A minibinder against a RusA family endodeoxyribonuclease

The binder covers a largely helical surface of the RusA family crossover junction endodeoxyribonuclease from Verrucomicrobium. At its centre, one helix displays a tryptophan and a histidine, with small nonpolar residues to one side and charged loops to the other.

Target sequence: MNQRLSFFIPGVPAPGGSKRFVGIGKKTKRAILVDAAGQKNKDWRTAVGWAAHEHFKGEVLTGALRVTFTFFMPRPKGHHGKRGLLPSAPAFPITRPDALKLARSTEDALTGIVWRDDAQVVDGGQKKRYADSCSAGCLVEIEELASHPFDTAPNTTRANPHLI

The starting design is a helical minibinder of 92 residues: MSVSIEEAARFFRRVRRRVLREYGKSLSKEEREKMDRQFKMLVEMYERWKRRMEREGNPDPTFEEFLESRSAKFLAPYLEEWKEYLEEKKKQ

Predicted starting complex, target first:
């Protein structure tokens, strides 16, 4: 009964931080939402909005959701030497931004496009990784846990290695 | 009072022309094609949002409401350009 969907949001993940909207280039009051022309605007929320609308064409989800974000952060240039990745380069990104802040920013930007309300997100989590074998971005994985008032909760007492 | 899908499309074509004037020489063919897909998607976004609002009981959802909606939060900067477009239309 559970539906699953996933999509990738290209771009450099960033926390929302501010509730103020900051447009493309402070000298231009007119927004540039086109990614090609907006290489000057690397706003993560804009990238989330475009990816969500491109990949999700259905009605806004209204049931309980499990949502997992995997953030792929760009490596700093200093992690590489002449022969590739330095042996001293860290395996995991342990600098700002925080994975929780990234997830909050991304979740907020998806609200109203994929689901009605953040309160629907009852399970899931976030991971922060380096983008070593992929572009920088975020993999979003969504599972509908219950979409009908009479659906019962999944049986969680079975031994299932994929339990979340 | 309400903005037709055709008028929203005209507005987005105006935005597209501005972007091409300002950045057109610096766009690759691939960037141009992505831009064109994004402008088409803007019209589709408004259409889907408008239909949803009508189903949910709003008999006359406006384009300004769309640009301020959670569905289009990342489009909020277009609100000023929309107002400019309306002022230009009043002079025609």
């Amino acid at each position: 009964m559970n539906q699953r969907l996933s999509f990738f949001i290209p771009g450099v993940p960033a926390p929302g931080g501010s509730k103020r909207f900051v447009g493309i280039g402070k000298k231009t009051k007119r927004a540039i939402l086109v990614d090609a022309a907006g290489q000057k605007n690397k706003d993560w929320r804009t990238a989330v909005g475009w990816a969500a609308h491109e990949h999700f064409k259905g009605e806004v989800l209204t049931g309980a959701l499990r949502v997992t974000f995997t953030f792929f952060m760009p490596r700093p240039k200093g992690h590489h030497g002449k022969r590739g990745l330095l042996p001293s380069a860290p395996a995991f990104p342990i600098t700002r931004p925080d994975a929780l802040k990234l997830a909050r920013s991304t979740e907020d930007a998806l609200t109203g496009i994929v689901w009605r309300d953040d309160a629907q997100v009852v399970d899931g989590g976030q991971k922060k990784r380096y983008a070593d074998s992929c572009s920088a971005g975020c993999l979003v994985e969504i599972e509908e846990l219950a979409s009908h008032p009479f659906d019962t909760a999944p049986n969680t007492t079975r031994a299932n290695p994929h339990l979340i | 009072m309400s903005v037709s899908i055709e008028e929203a499309a005209r507005f987005f074509r105006r935005v597209r022309r501005r972007v091409l004037r300002e950045y057109g020489k610096s766009l690759s063919k691939e960037e141009r094609e992505k831009m064109d897909r994004q402008f088409k998607m803007l019209v589709e976004m408004y259409e889907r949002w408008k239909r949803r609002m009508e189903r949910e009981g709003n008999p006359d959802p406006t384009f300004e409401e769309f640009l301020e909606s959670r569905s289009a939060k990342f489009l909020a900067p277009y609100l000023e350009e929309w107002k400019e477009y309306l002022e230009e239309k009043k002079k025609q």

All structures here are computed, and every binding outcome is estimated from them rather than measured.

At the start, Gln38, Met41, Leu42 and Met45 of binder helix 2 lie along target Trp50, His53 and Glu54, and Phe74 of binder helix 3 meets the same patch. Each round makes replacements in the baseline, the best design so far, and is judged against it.

Round 1. With Q38W, predicted affinity falls sharply. In the baseline, binder Gln38 hydrogen-bonds to target Asp35 and rests against target Trp50; the variant has no reliable docking arrangement. The bulky indole may fit poorly in a place held by a slender polar side chain. The starting design remains the baseline.

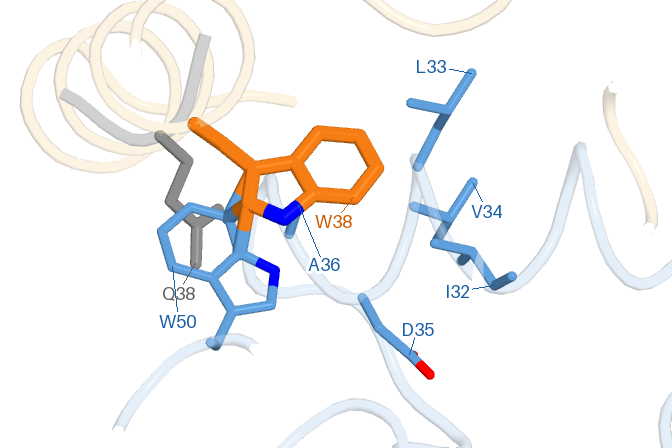
Q38W near target Asp35 and Trp50, with the old side chain in gray, the new one in orange and target residues in blue. These views use one predicted model apiece and draw its polar contacts as dashes; some don't hold up in repeat predictions, and the text doesn't count them.

Round 2. Q38R/M41L raises predicted affinity and becomes the baseline. Binder Arg38 gives up the hydrogen bond to target Asp35 but stays against Trp50. Binder Leu41 keeps methionine's contacts with target Trp50 and Glu54 and adds His53. Arginine suits an aromatic neighbour, and leucine offers a less flexible nonpolar surface than methionine, so either replacement could be responsible.

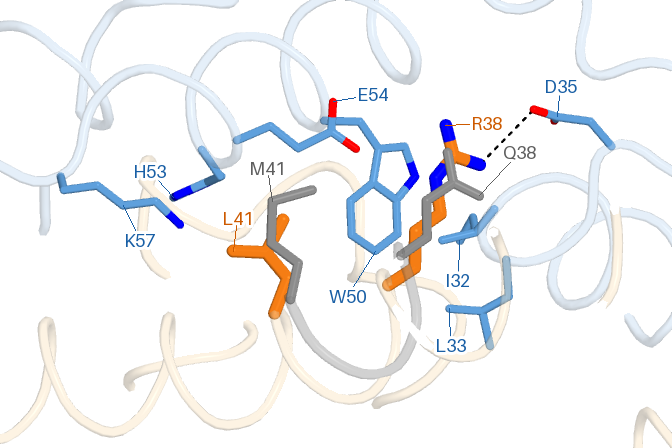
Q38R/M41L beside target Asp35, Trp50, His53 and Glu54.

Round 3. R70I/F74M, in helix 3, brings a large fall in predicted affinity and is discarded. Binder Arg70 had leaned on target Thr111, while binder Phe74 covered target Thr46, Gly49, Trp50 and His53. The variant cannot be placed with confidence. Methionine may be a poor substitute for that broad ring, although the replacement at position 70 could also contribute.

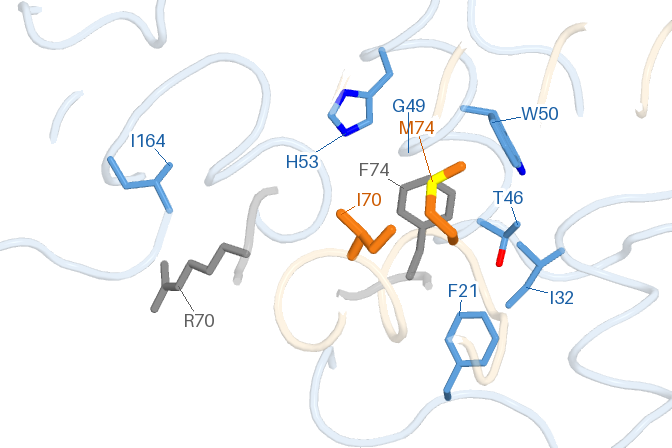
R70I/F74M laid onto the earlier pose, near target Thr46, Gly49, Trp50 and His53.

Round 4. After R18E/M45G, predicted affinity falls steeply, and the baseline stands. Binder Arg18, in helix 1, sat near the like charge of target Lys29, so glutamate might seem suitable, yet no dependable complex emerges. Glycine removes the side chain that binder Met45 laid against target His53 and tends to weaken helices, a plausible cause that this pair does not isolate.

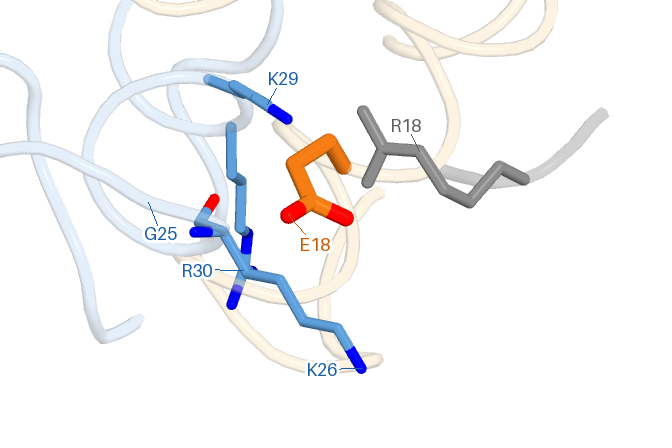
R18E overlaid on the earlier pose, near target Lys26, Lys29 and Arg30.

Round 5. R52F/M53Y, late in helix 2, greatly lowers predicted affinity and is dropped. Binder Arg52 had touched target Val60, whereas binder Met53 had no consistent partner. Adjacent aromatic rings may be hard to accommodate here, but the variant's placement is too uncertain to show what goes amiss.

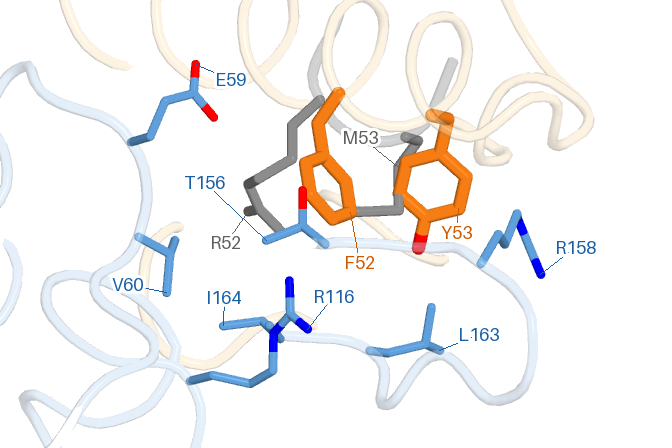
R52F/M53Y laid onto the earlier pose, near target Glu59, Val60 and Arg116.

Round 6. With L27Y/L42I/R48Q, predicted affinity falls far below the baseline, which is retained. The binder docks differently. Its Ile42 still meets target Trp50, but loop residue 27 loses target Ala36, and residue 48 no longer lies against target Lys57. Removing the like-charge pairing at that lysine evidently does not compensate, and the cost cannot be assigned to one replacement.

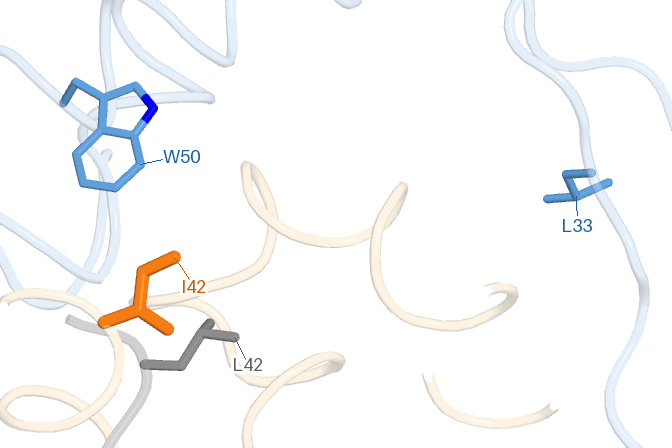
L42I beside target Leu33 and Trp50.

Round 7. Y23E, in helix 1, leaves predicted affinity essentially unchanged and is not adopted. Binder Tyr23 only grazes target Arg30, whereas glutamate forms a salt bridge with it. The new attraction may do little more than repay the cost of taking both charges out of water.

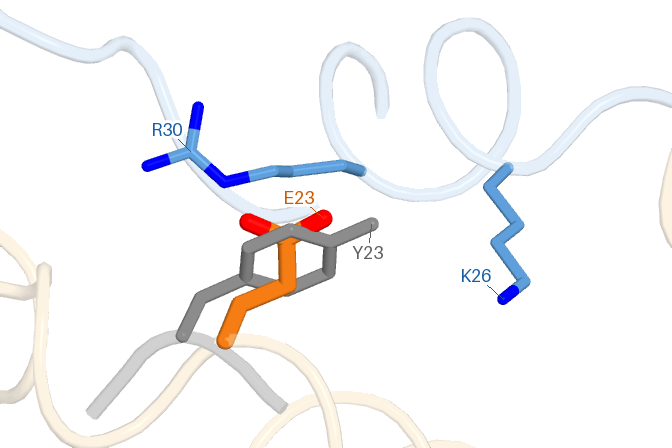
Y23E beside target Lys26 and Arg30.

Round 8. R48I/R52Q/E56K sends predicted affinity sharply down and is set aside. In the baseline, these helix 2 residues meet target Lys57, Val60 and Arg116 respectively, the last through a salt bridge. The variant finds no convincing binding mode. Binder Lys56 could turn attraction to target Arg116 into repulsion, though losing the two binder arginines may matter as much.

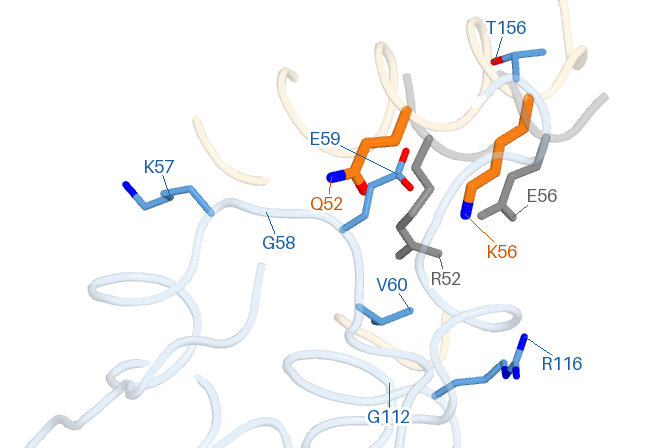
R52Q/E56K near target Glu59, Val60 and Arg116.

Round 9. S71T/P77I/E81A produces a steep fall in predicted affinity and is not kept. Binder Ser71 had a backbone hydrogen bond with target His53, binder Pro77 nestled against target Thr28 and Ile32, and binder Glu81 brushed target Lys29. No trustworthy pose remains. A branched threonine in helix 3, or a loop deprived of its rigid proline, could alter the local shape.

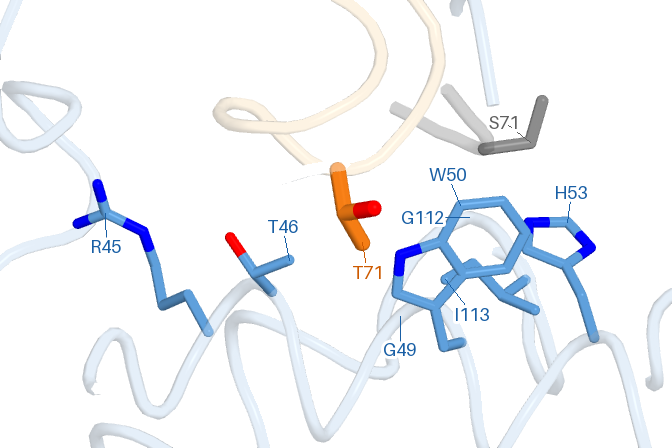
S71T superimposed on the earlier pose, near target Gly49, His53 and Gly112.

Round 10. Under E56Q/R70K, predicted affinity holds about level, so the baseline stays. Binder residue 56 loses its salt bridge to target Arg116. Binder residue 70 trades packing against target Thr111 for glancing contacts with Thr111, Gly112, Ile113 and Arg116. Neither the salt bridge nor arginine at position 70 appears essential.

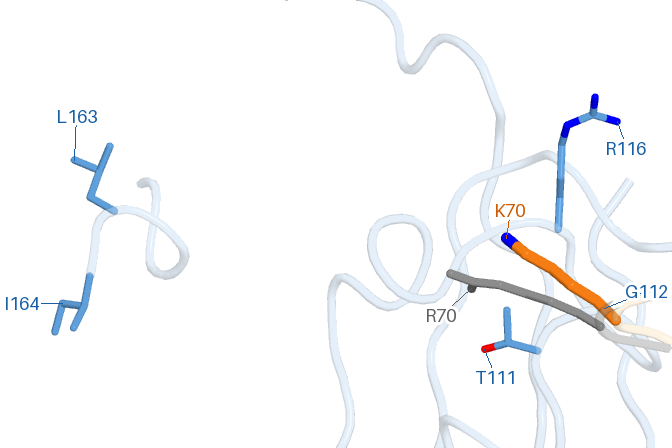
R70K near target Thr111, Gly112 and Arg116.

Round 11. L27S lowers predicted affinity, and leucine is retained. Binder Leu27 rests on target Ala36, whereas serine makes no lasting contact and the binder shifts. Tyrosine also lost this contact in round 6, which suggests that a medium-sized aliphatic side chain helps seat the loop in this pose.

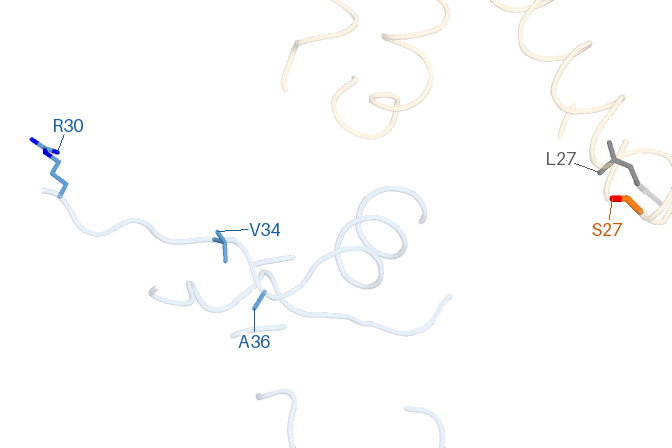
L27S near target Arg30, Val34 and Ala36.

Round 12. With M45I, predicted affinity rises, and the replacement joins the baseline. Binder Ile45 sits against target His53 just as methionine did, while binder Ser71 gains a hydrogen bond to the backbone of target Gly112. The more compact, less flexible side chain may let the neighbouring helix settle closer. A need for nonpolar bulk here would also fit the glycine variant of round 4.

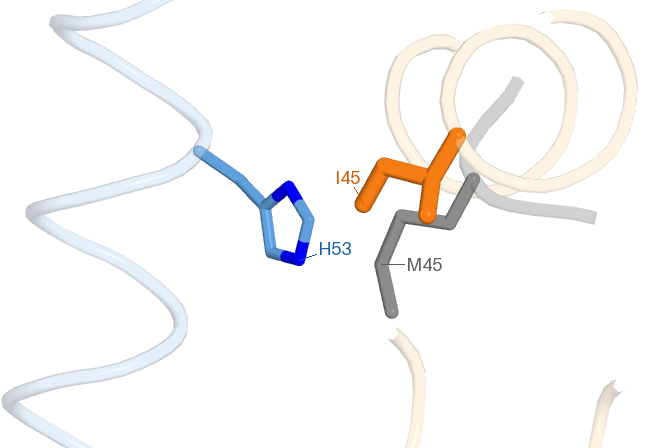
M45I beside target His53.

Round 13. Y23L/R70I causes a large fall in predicted affinity and is rejected. In the current baseline, binder Tyr23 lies against target Arg30 and Val34 and hydrogen-bonds to the Arg30 backbone; leucine keeps none of this. Binder residue 70 retains target Gly112 but loses Thr111, the pose moves, and binder Ser71 loses its bond to Gly112. Isoleucine at position 70 also accompanied the fall in round 3, but neither round tests it alone.

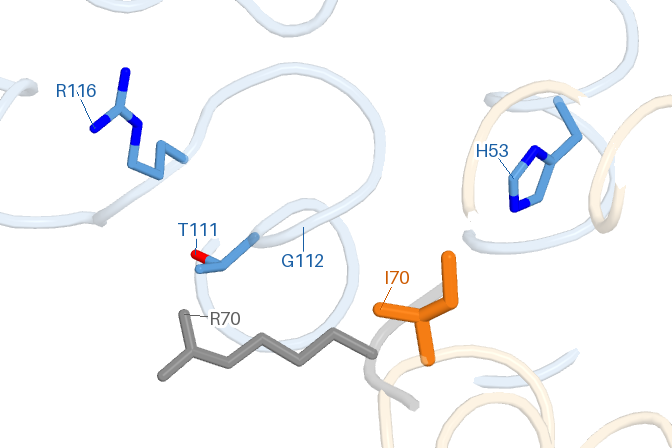
R70I near target His53, Thr111, Gly112 and Arg116.

Round 14. After M35L/R70L/Y78F, predicted affinity rises, and all three replacements are carried forward. Binder Leu35 keeps the contact with target Ala37, while binder Leu70 leaves target Thr111 and Gly112 for the C-terminal Ile164. In helix 4, binder Tyr78 had touched target Ile32, Thr46 and Trp50 and hydrogen-bonded to the tryptophan; phenylalanine lies on target Leu33 instead. As the pose shifts, binder Val19 reaches target Val34, and binder Arg38 meets target Ala37 and bonds to its backbone. Binder Ser71 loses its hydrogen bonds, and binder Lys73 its salt bridge to target Asp108. The new, largely nonpolar contacts seem to outweigh these losses, though no single replacement can take the credit.

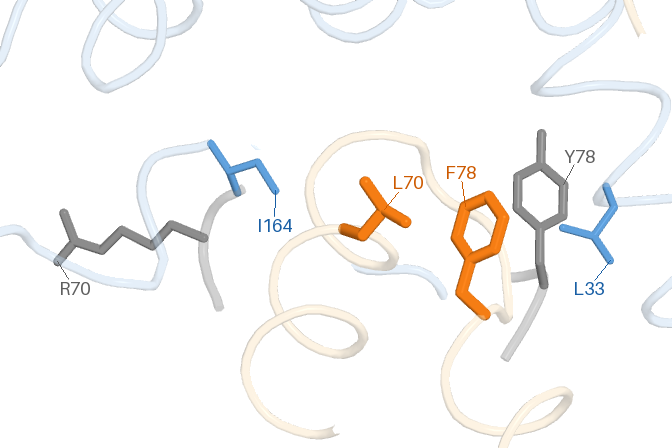
R70L/Y78F with target Ile164 and Leu33, the old binder laid onto the new pose.

Round 15. R38E makes predicted affinity fall sharply, so arginine stays. Binder Glu38 still touches target Ala37 and Trp50 and gains a hydrogen bond to Gln39, but it loses arginine's bond to the Ala37 backbone and its salt bridge to target Glu54. Binder Ile45, Trp49 and Lys73 also lose their packing against target Ile164. The likely difficulty is that glutamate cannot donate a hydrogen bond to a backbone carbonyl and would repel the target's glutamate.

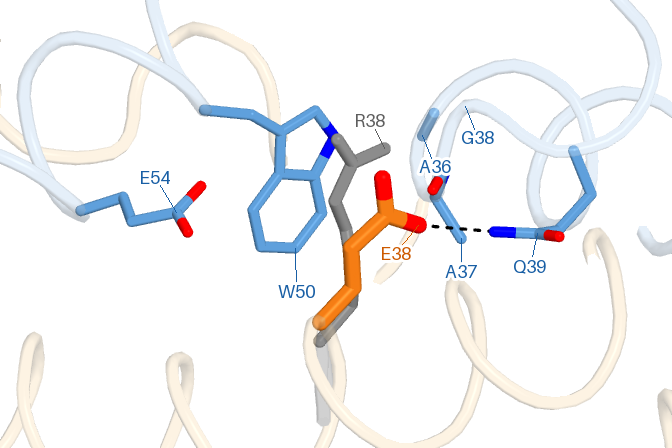
R38E among target Ala37, Gln39, Trp50 and Glu54.

Round 16. R52F/E56L barely alters predicted affinity, and the baseline is kept. Binder Arg52 had hydrogen-bonded to the target backbone at Gly112, Asn160 and Leu163, and binder Glu56 had paired with target Arg116. Now Phe52 lies against target Val60, Arg116, Phe150 and Leu163, and Leu56 against Arg116 and Phe150, while binder Trp49 and Met53 release target Pro161. Nonpolar packing appears to replace polar bonds at about equal value. Phenylalanine is thus tolerated at position 52, so the fall in round 5 may reflect M53Y or the earlier pose.

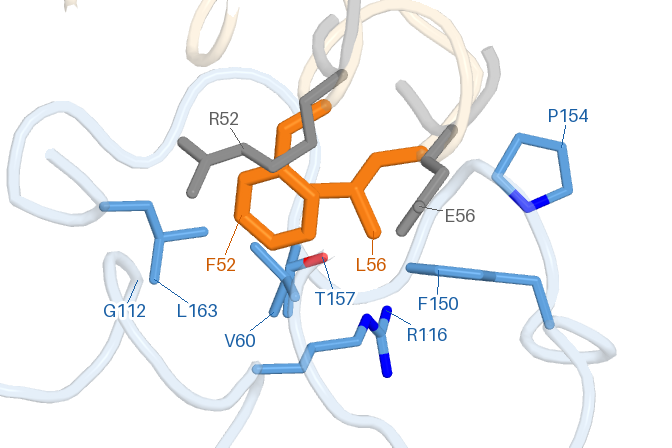
R52F/E56L near target Val60, Arg116, Phe150 and Leu163.

The best design is that of round 14, which carries M35L/Q38R/M41L/M45I/R70L/Y78F. Its predicted affinity is far above that of the start, and its interface is modelled with confidence.

Final sequence: MSVSIEEAARFFRRVRRRVLREYGKSLSKEEREKLDRRFKLLVEIYERWKRRMEREGNPDPTFEEFLESLSAKFLAPFLEEWKEYLEEKKKQ

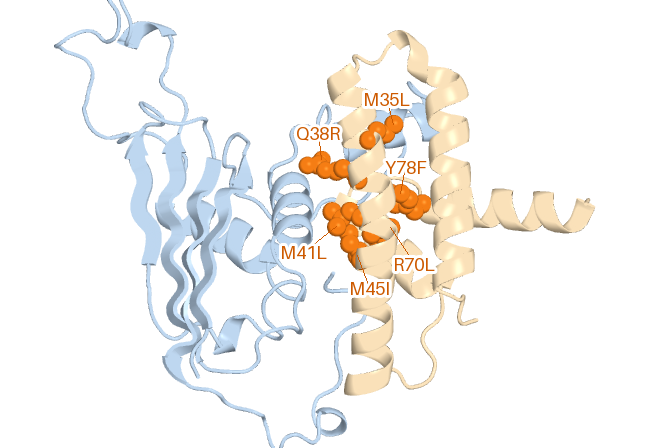
The whole final complex, with the target in pale blue, the binder in pale orange and side chains that differ from the start as orange spheres.

The predictions favor a binder that covers target Trp50 and His53 with nonpolar side chains: leucines at binder positions 41 and 42, isoleucine at 45 and phenylalanine at 74. Beside them, position 38 fares best as arginine, which can touch target Trp50, bond to the Ala37 backbone and pair with Glu54. On the flanks, binder Leu35, Leu70 and Phe78 are favored as a set, meeting target Ala37, Ile164 and Leu33, while binder Tyr23 and Pro77 cover the stretch from target Thr28 to Val34. The rim is more permissive: positions 52 and 56 accept either the original charged pair or a nonpolar one, and an added salt bridge at 23 brings no predicted gain.

The clearest things to avoid are tryptophan or glutamate at binder position 38 and, at least in the earlier pose, serine at 27. Glycine at 45, lysine at 56, isoleucine at 70, methionine at 74 and the loss of binder Arg48 or Pro77 are also suspect, although each accompanies a fall in predicted affinity only alongside other replacements.